Biochemist: The target is an MmcQ/YjbR family DNA-binding protein from Cellulomonas, with this sequence: MATWEDVAAAVTALPDTAEPTPRRWTAHGRGLVWERPLRRSDHEALGPDAWPGEIVCVRTPDLDAKDALLASAPDVWFTTPHFHGYPAVLARLERLDADEAAEVVTDGWLSLVPRRTARAWLDAHPEVAPG

The starting binder is a nanobody: QVQLAESGGGLVQPGGSLRLSCSASGGFSMARVMGWYRQAPGKQRELVASITLMLFYDTNYADSVKGRFTISRDNVEKRVYLEMNNLKPEDTAVYYCNARRRKETYWGQGTQVTVSS

This is the structural model for those sequences.
């Protein structure tokens, strides 16, 4: 169960990030992850699936990554017609695992910062090969 | 959760070729690195080949397979392949597909490759 503190911690762990307004975070000045309450048109599109709790929107590296998240855990991840064709996905925050939130935020961040920054970060954080 | 399925193993004569395939359910693009490991009886599991799935698409190979094996990916079919050419008896092992995220590692069930006359 992720909280807004978990989302903030995931962003704070990454360089070149900021929170210009509460619960809106940027990477290299570009929107990375933010609170996104449902609007009237979203309620109309979602109907009984409209989540009454907290909703977070996260930038994805591309549309394939977005589709993978939507397919992997549809009880957590969702989208709306407003976000069609845009590489961002919504999550029901109370259903999102905190470690998963950190993973998805990190992937979004890697896609938003300059390539040399992303490469340097990956080199400094190598994934350990399983024993 | 990511689940991995391997296919393409079998019995082949020395000098032969096989193509292993690995599919990932639960999100191909959620993994940052995928690859192949192998384990012969009585030996430790060893890296054969790996490929990054984000940004740079770098490949890495064990010295023992360089020039004979090729790892590749197919984003449309959501698969990672290992093309194994000029197979030798010492390549005999169970081959495991592997996928990695920052905190998580996933393994397939393994597929047997046997190189014998």
């Amino acid at each position: 169960m992720a909280t807004w503190e978990d989302v903030a911690a995931a962003v704070t762990a990454l360089p070149d990030t900021a929170e210009p307004t509460p619960r809106r975070w940027t990477a290299h000045g570009r929107g990375l992850v933010w609170e996104r309450p449902l609007r009237r048109s979203d309620h109309e599109a979602l109907g009984p699936d409209a989540w009454p709790g907290e909703i977070v929107c996260v930038r994805t590296p591309d549309l394939d990554a977005k589709d993978a998240l939507l397919a992997s855990a549809p009880d957590v991840w969702f989208t709306t017609p407003h976000f069609h064709g845009y590489p961002a996905v919504l999550a029901r925050l109370e259903r999102l695992d905190a470690d998963e939130a950190a993973e998805v935020v990190t992937d979004g961040w890697l896609s938003l910062v300059p390539r040399r920054t992303a490469r340097a970060w990956l080199d400094a954080h190598p994934e350990v090969a399983p024993g | 959760q990511v689940q991995l399925a391997e296919s393409g193993g079998g019995l082949v004569q020395p000098g032969g070729s096989l193509r292993l395939s690995c599919s990932a359910s639960g999100g191909f693009s959620m993994a940052r690195v995928m690859g192949w490991y192998r384990q012969a009886p009585g030996k430790q599991r060893e890296l054969v080949a790996s490929i990054t799935l984000m940004l740079f698409y770098d490949t890495n190979y064990a010295d023992s397979v360089k020039g004979r094996f090729t790892i590749s990916r197919d984003n449309v079919e959501k698969r990672v392949y290992l093309e194994m050419n000029n197979l030798k008896p010492e390549d005999t092992a169970v081959y495991y597909c592997n996928a990695r995220r920052r905190k998580e590692t996933y393994w397939g069930q393994g597929t047997q490759v046997t190189v014998s006359s």

Where do they meet?

Structural biologist: On a largely helical face of the target, around Asp64 to Leu69 and Glu103 to Leu122, and on the loop from Pro126 to Gly131. Numbering is sequential along each chain, with no antibody scheme. Every structure and outcome here is computed, and none is measured in an assay.

Biochemist: The first nanobody mutant has aspartate in place of Gly26, alanine in place of Ser29 and glutamate in place of Leu55. What happens?

Structural biologist: Gly26 grazes target Ser72, while Ser29 touches target Ala65 and hydrogen-bonds to the Asp64 backbone. Leu55 lies against target Leu110, its backbone bonding to Arg115. The mutant is a poorer predicted binder, with no reliable placement. A charge beside Leu110 may be costly, but the substitutions cannot be separated.

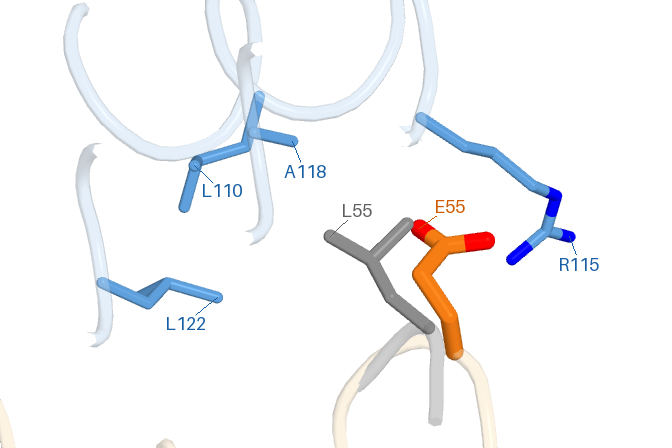
Glutamate in place of Leu55, overlaid on the earlier pose near target Leu110 and Arg115, with the old side chain gray, the new orange and target residues blue. Dashes in these pictures mark polar contacts in a single prediction; the discussion ignores those that don't recur across predictions.

Biochemist: What about tyrosine in place of Asp58, which forms a salt bridge with target Arg119?

Structural biologist: Predicted affinity decreases, and the binding geometry becomes uncertain. Neutral tyrosine cannot replace the charge pairing, which probably explains the loss.

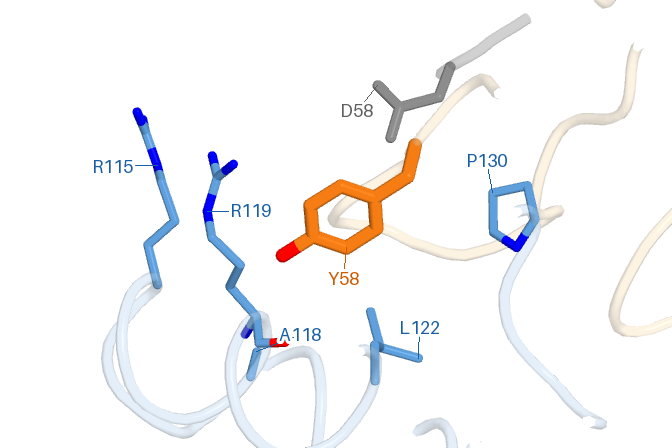
Tyrosine in place of Asp58, near target Arg115 and Arg119.

Biochemist: And glycine in place of Arg32, which pairs with target Glu103 and Asp107?

Structural biologist: That mutant is less likely to bind, by the model, and has no dependable pose. Glycine offers those acids no side chain, so they likely lose a useful partner.

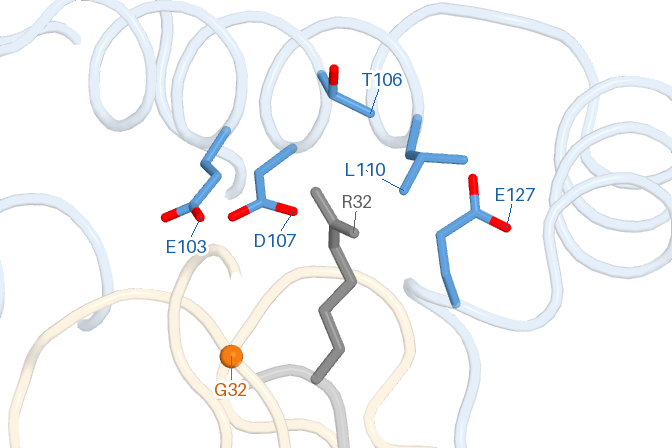
Glycine in place of Arg32, near target Glu103 and Asp107.

Biochemist: Suppose we have tyrosine in place of Gly26, serine in place of Arg32 and lysine in place of Arg100, which rests on target Pro130.

Structural biologist: It is expected to be a weaker binder, and its contacts are unresolved. Losing the Arg32 salt bridges could suffice, though the other substitutions may contribute.

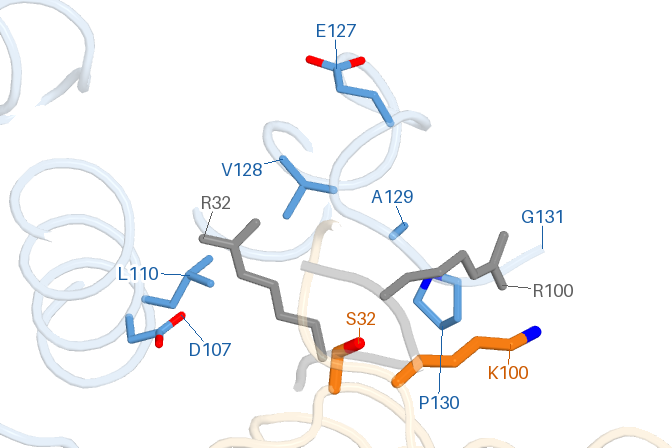
Serine in place of Arg32 and lysine in place of Arg100, near target Asp107 and Pro130.

Biochemist: How about tyrosine in place of Arg32, with proline in place of both Leu55 and Arg102?

Structural biologist: Arg102 leans on target Glu103, so all three start in contact. The mutant is predicted to bind more weakly, without a settled pose. The Arg32 charge goes again, and the prolines may distort CDR2 and CDR3. The starting design remains the current lead.

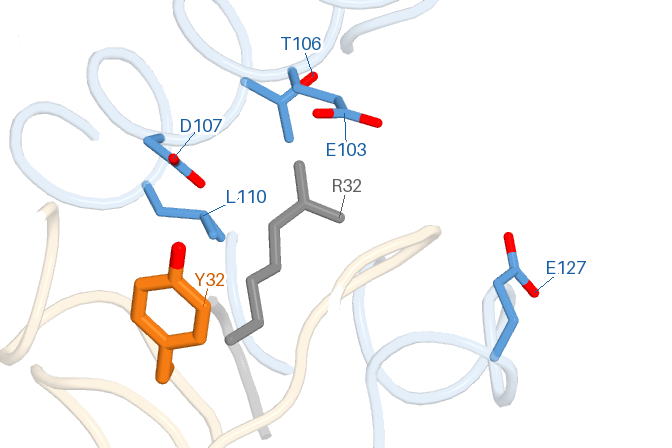
Tyrosine in place of Arg32, near target Glu103 and Asp107.

Biochemist: What does glycine in place of Ser29 do alone, given serine's contacts with target Asp64 and Ala65?

Structural biologist: Predicted affinity increases, making this the current lead. Gly29 only brushes target Ala65 and Ala68, and binder Met54 loses its contact with target Asp107. The contacts do not explain the gain; perhaps glycine lets CDR1 adopt a more comfortable shape.

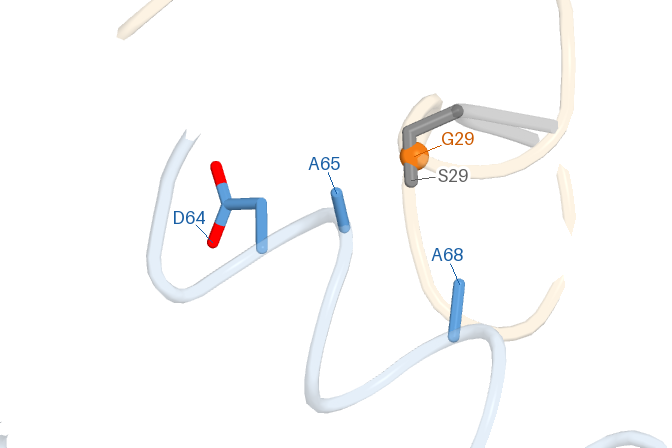
Glycine in place of Ser29, near target Asp64, Ala65 and Ala68.

Biochemist: Next is methionine in place of Arg32, valine in place of Met54 and tyrosine in place of Phe56.

Structural biologist: Arg32 now engages target Asp107, Val128 and the Glu103 backbone. Met54 touches target Leu110, and Phe56 nestles among target Arg115, Ala118, Arg119 and Leu122. This is a far poorer predicted binder, with no trustworthy placement. Methionine cannot form the salt bridge, and tyrosine's hydroxyl may fit badly in phenylalanine's niche.

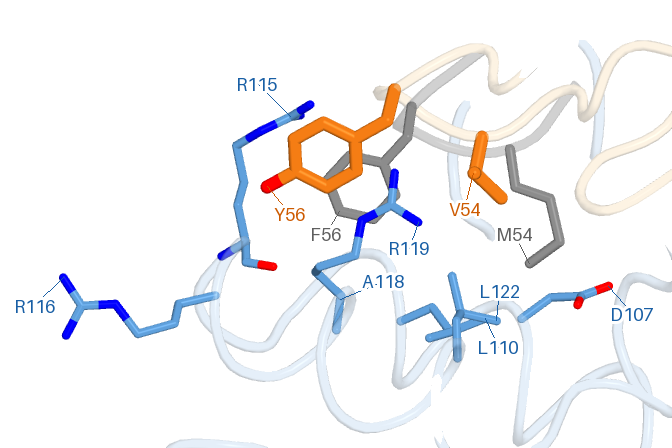
Tyrosine in place of Phe56 and valine in place of Met54, overlaid on the earlier pose near target Leu110, Arg119 and Leu122.

Biochemist: And isoleucine in place of Met30, histidine in place of Arg32 and tyrosine in place of Arg102?

Structural biologist: In the current lead, Met30 touches target Ser72, Arg32 pairs with target Asp107, and Arg102 with target Glu103. The mutant is predicted to bind more tightly, and all three substitutions carry forward. Ile30 covers target Ala65, Ala68 and Leu69. His32 and Tyr102 both hydrogen-bond to target Asp107 and touch Val128, and they bond to the target backbone at Val128 and Glu103, respectively. Packing combined with hydrogen bonding plausibly makes up for the lost salt bridges, although binder Glu104 now sits near the like-charged target Glu103.

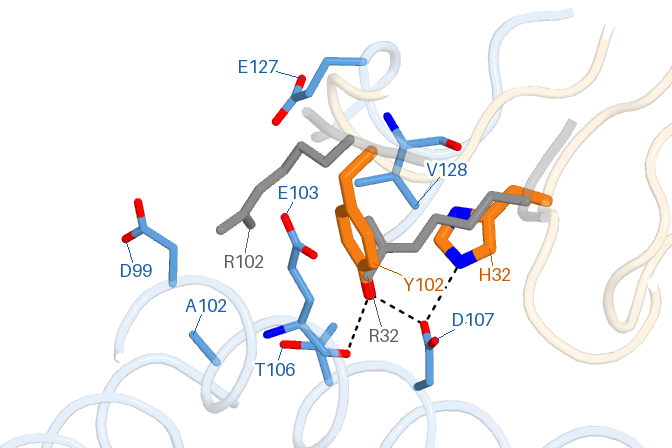
Tyrosine in place of Arg102 and histidine in place of Arg32, near target Glu103, Asp107 and Val128.

Biochemist: From there, what of arginine in place of Gly29, glutamine in place of His32 and asparagine in place of Glu104?

Structural biologist: Gly29 skims target Asp64, Ala65 and Ala68; the others sit as just described. Predicted affinity decreases sharply, and no clear pose emerges. Arginine may crowd the helix, and glutamine may not reproduce histidine's ring packing.

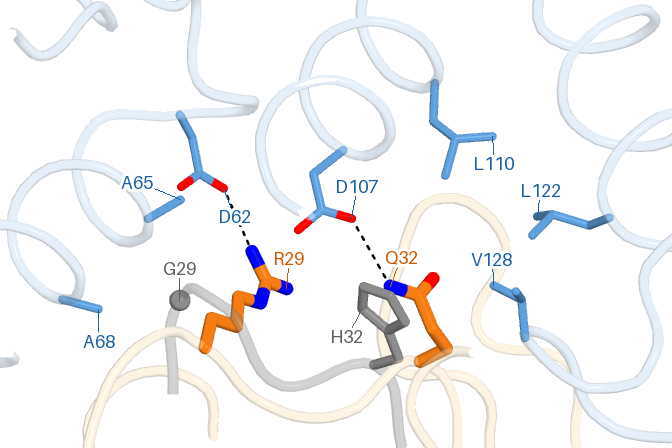
Glutamine in place of His32 and arginine in place of Gly29, near target Ala65, Asp107 and Val128.

Biochemist: Consider valine in place of Ile30, isoleucine in place of Leu55 and tryptophan in place of Tyr102. The old residues meet the target around Leu69, Leu110 and Asp107, respectively.

Structural biologist: The mutant is expected to be a weaker binder. Val30 reaches only target Ala65, while Ile55 keeps leucine's contacts. Trp102 still bonds to target Asp107 but loses the bond to the Glu103 backbone, and binder Val33 leaves target Pro130. These losses seem to outweigh any relief from binder Glu104 parting from target Glu103.

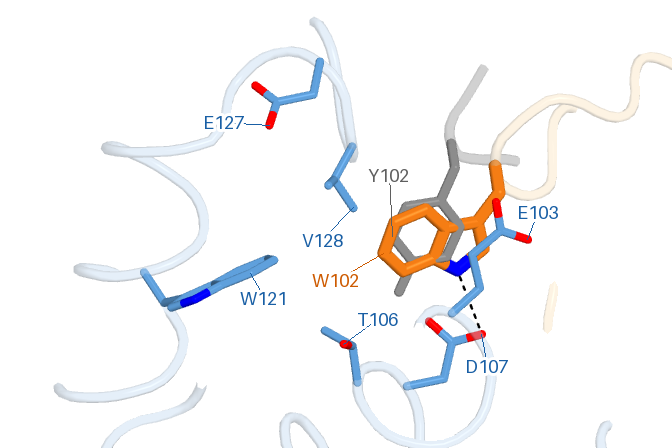
Tryptophan in place of Tyr102, near target Glu103, Thr106 and Asp107.

Biochemist: What about lysine in place of both His32 and Glu104, plus arginine in place of Met54, which lies on target Leu110?

Structural biologist: By the model, it is less likely to bind. Lys32 forms a salt bridge with target Asp107 but gives up Val128. Arg54 turns to target Pro61 and Asp62, and Lys104 has no lasting contact. Binder Arg101 switches from target Asp107 to Glu103, and binder Tyr102 loses its bond to target Asp107. The new salt bridges apparently do not repay the lost packing and hydrogen bonds.

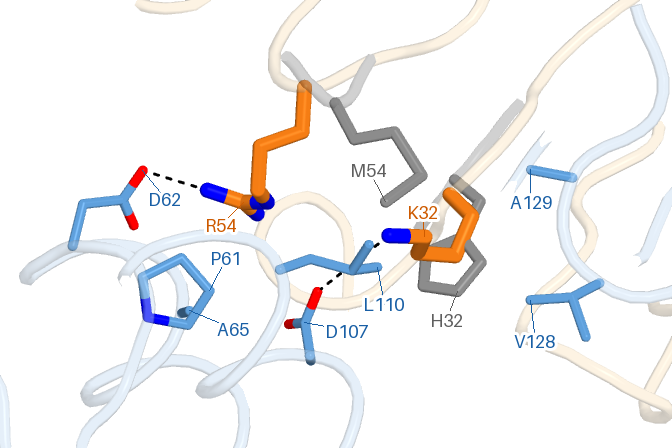
Lysine in place of His32 and arginine in place of Met54, near target Asp62, Asp107 and Leu110.

Biochemist: And glycine in place of Leu55, leucine in place of Phe56 and asparagine in place of Asp58? The old residues contact the target from Leu110 to Leu122.

Structural biologist: That is predicted to bind much more weakly, and cannot be placed reliably. Trimming two hydrophobic side chains while neutralizing the partner of target Arg119 probably undermines CDR2.

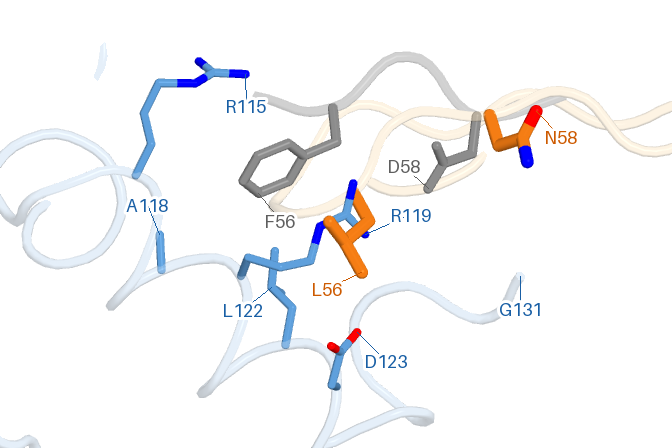
Leucine in place of Phe56 and asparagine in place of Asp58, overlaid on the earlier pose near target Arg119 and Leu122.

Biochemist: Take isoleucine in place of both Met54 and Leu55, the pair on target Leu110, and lysine in place of Glu104, beside target Glu103.

Structural biologist: This is a better predicted binder and becomes the current lead. Both isoleucines touch target Leu110, with Ile54 adding target Asp107 and Ile55 adding target Ser111, though the backbone bond to target Arg115 goes. Lys104 has no steady partner but removes the like-charge pairing. Better packing and less repulsion may both help. Ile55 and Lys104 also appear in poorer mutants, so neither guarantees a gain.

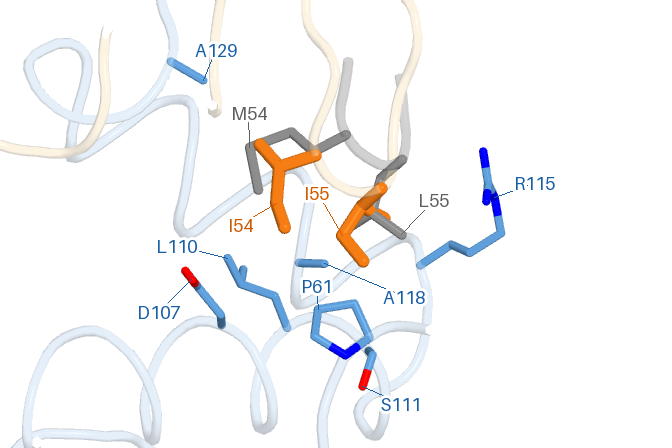
Isoleucine in place of both Leu55 and Met54, near target Asp107, Leu110 and Ser111.

Biochemist: What follows from tyrosine in place of Val33 and isoleucine in place of both Phe56 and Arg100?

Structural biologist: Val33 touches target Ala129, Phe56 occupies its helical niche, and Arg100 bonds to the backbone of target Glu127. The mutant is far less likely to bind, by the model, and its pose is uncertain. Isoleucine may not fill the ring's space, and tyrosine may crowd the target's loop.

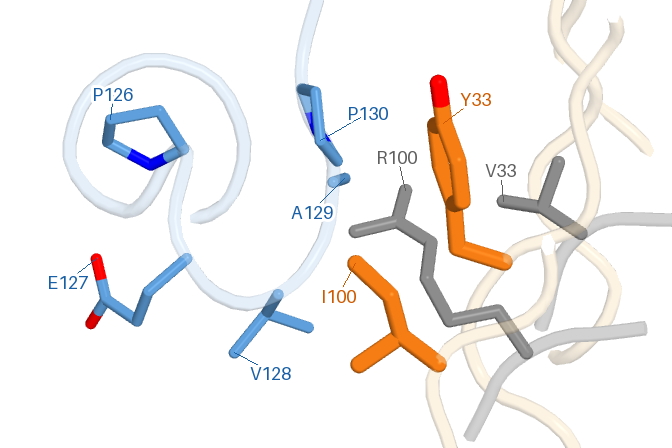
Isoleucine in place of Arg100 and tyrosine in place of Val33, near target Glu127 and Ala129.

Biochemist: How about leucine in place of Ala31, valine in place of Met34 and glutamate in place of Tyr57? None of the old residues contacts the target consistently.

Structural biologist: It is expected to be a stronger binder, and takes over as the current lead. The new residues make no steady contact either, and binder Ile54 loses target Asp107, so the contacts leave this unexplained. An indirect effect on loop shape is possible.

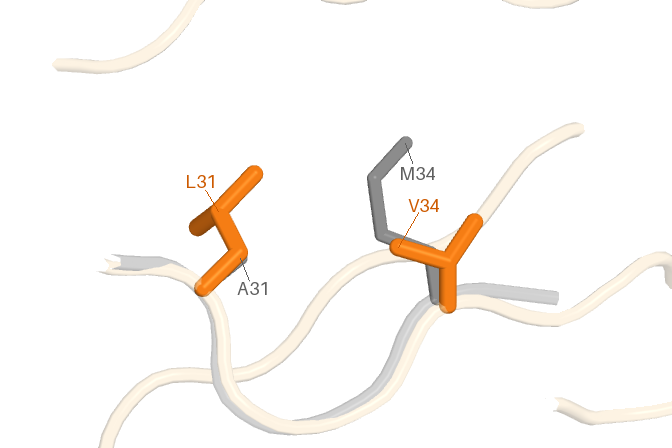
Leucine in place of Ala31 and valine in place of Met34, with no target residue close enough to draw.

Biochemist: And proline in place of Gly26, asparagine in place of Gly29 and glutamate in place of Tyr102?

Structural biologist: Both glycines lightly touch the target around Ala68, while Tyr102 meets target Glu103, Thr106, Asp107 and Val128. Predicted affinity decreases greatly, leaving no convincing pose. Glutamate would remove the ring and bring a negative charge to two acids, a likely penalty, though replacing the glycines could also strain CDR1.

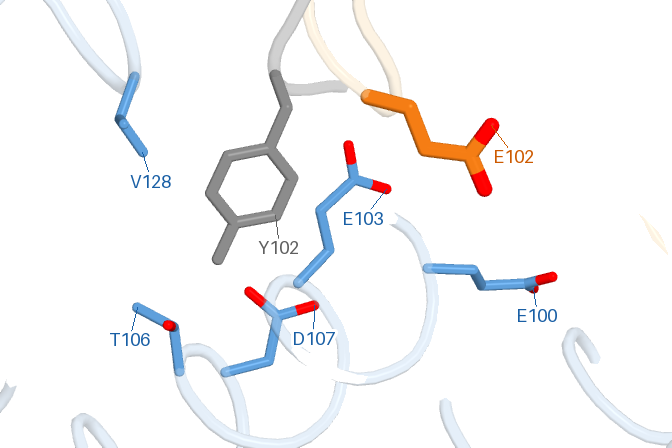
Glutamate in place of Tyr102, overlaid on the earlier pose near target Glu103 and Asp107.

Biochemist: What about tryptophan in place of both His32 and Phe56, with asparagine in place of Asp58? His32 meets target Asp107 and Val128, and the other two share target Arg119.

Structural biologist: It is a much poorer predicted binder. Trp32 keeps histidine's partners and adds target Leu110, but Trp56 touches only target Arg119, and Asn58 loses the salt bridge. Binder Val33 and Ile55 also lose packing, and Tyr102 its bond to the target backbone, although binder Arg101 gains a salt bridge with target Glu103. The larger rings may shift the whole interface.

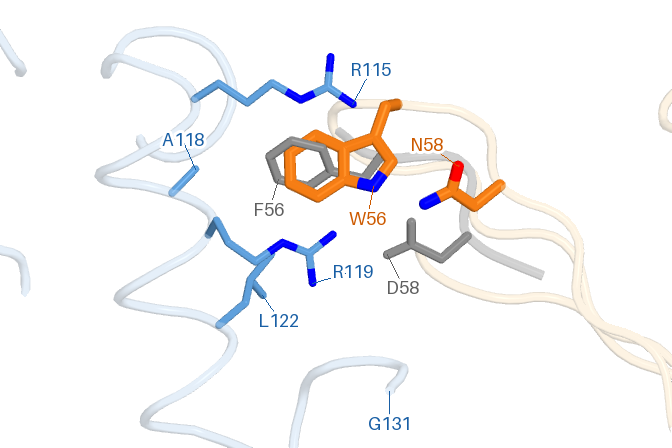
Tryptophan in place of Phe56 and asparagine in place of Asp58, near target Arg115, Arg119 and Leu122.

Biochemist: Which design comes out best overall?

Structural biologist: The current lead, carrying Gly29, Ile30, Leu31, His32, Val34, Ile54, Ile55, Glu57, Tyr102 and Lys104. It is predicted to bind far more tightly than the start, with a confidently modelled interface. Its sequence is: QVQLAESGGGLVQPGGSLRLSCSASGGFGILHVVGWYRQAPGKQRELVASITLIIFEDTNYADSVKGRFTISRDNVEKRVYLEMNNLKPEDTAVYYCNARRYKKTYWGQGTQVTVSS

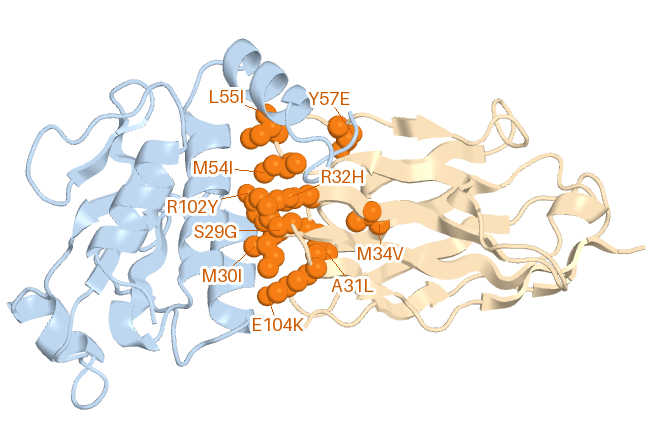
The whole final complex, with the target pale blue, the binder pale orange and side chains that differ from the start as orange spheres.

Biochemist: So what does this target want from a binder?

Structural biologist: The predictions favor hydrophobic packing around a polar center at target Asp107, which takes hydrogen bonds from binder His32 and Tyr102 and a salt bridge from binder Arg101. Both rings also rest on target Val128. Around them, branched aliphatic side chains fit: Ile30 on target Ala65, Ala68 and Leu69, Ile54 and Ile55 on target Leu110, and Val33 on target Ala129 and Pro130. Binder Phe56 fills the niche by target Leu122, Asp58 pairs with target Arg119, and framework Lys78 with target Asp64.

Single substitutions in the binder support glycine at 29, aspartate at 58 and keeping a side chain at 32. The remaining evidence comes from combined changes and is less certain. There, the predictions favor retaining Phe56, since every mutant replacing it fares far worse, and avoiding bulk at 29, charges facing target Leu110, and acidic side chains near target Glu103 and Asp107.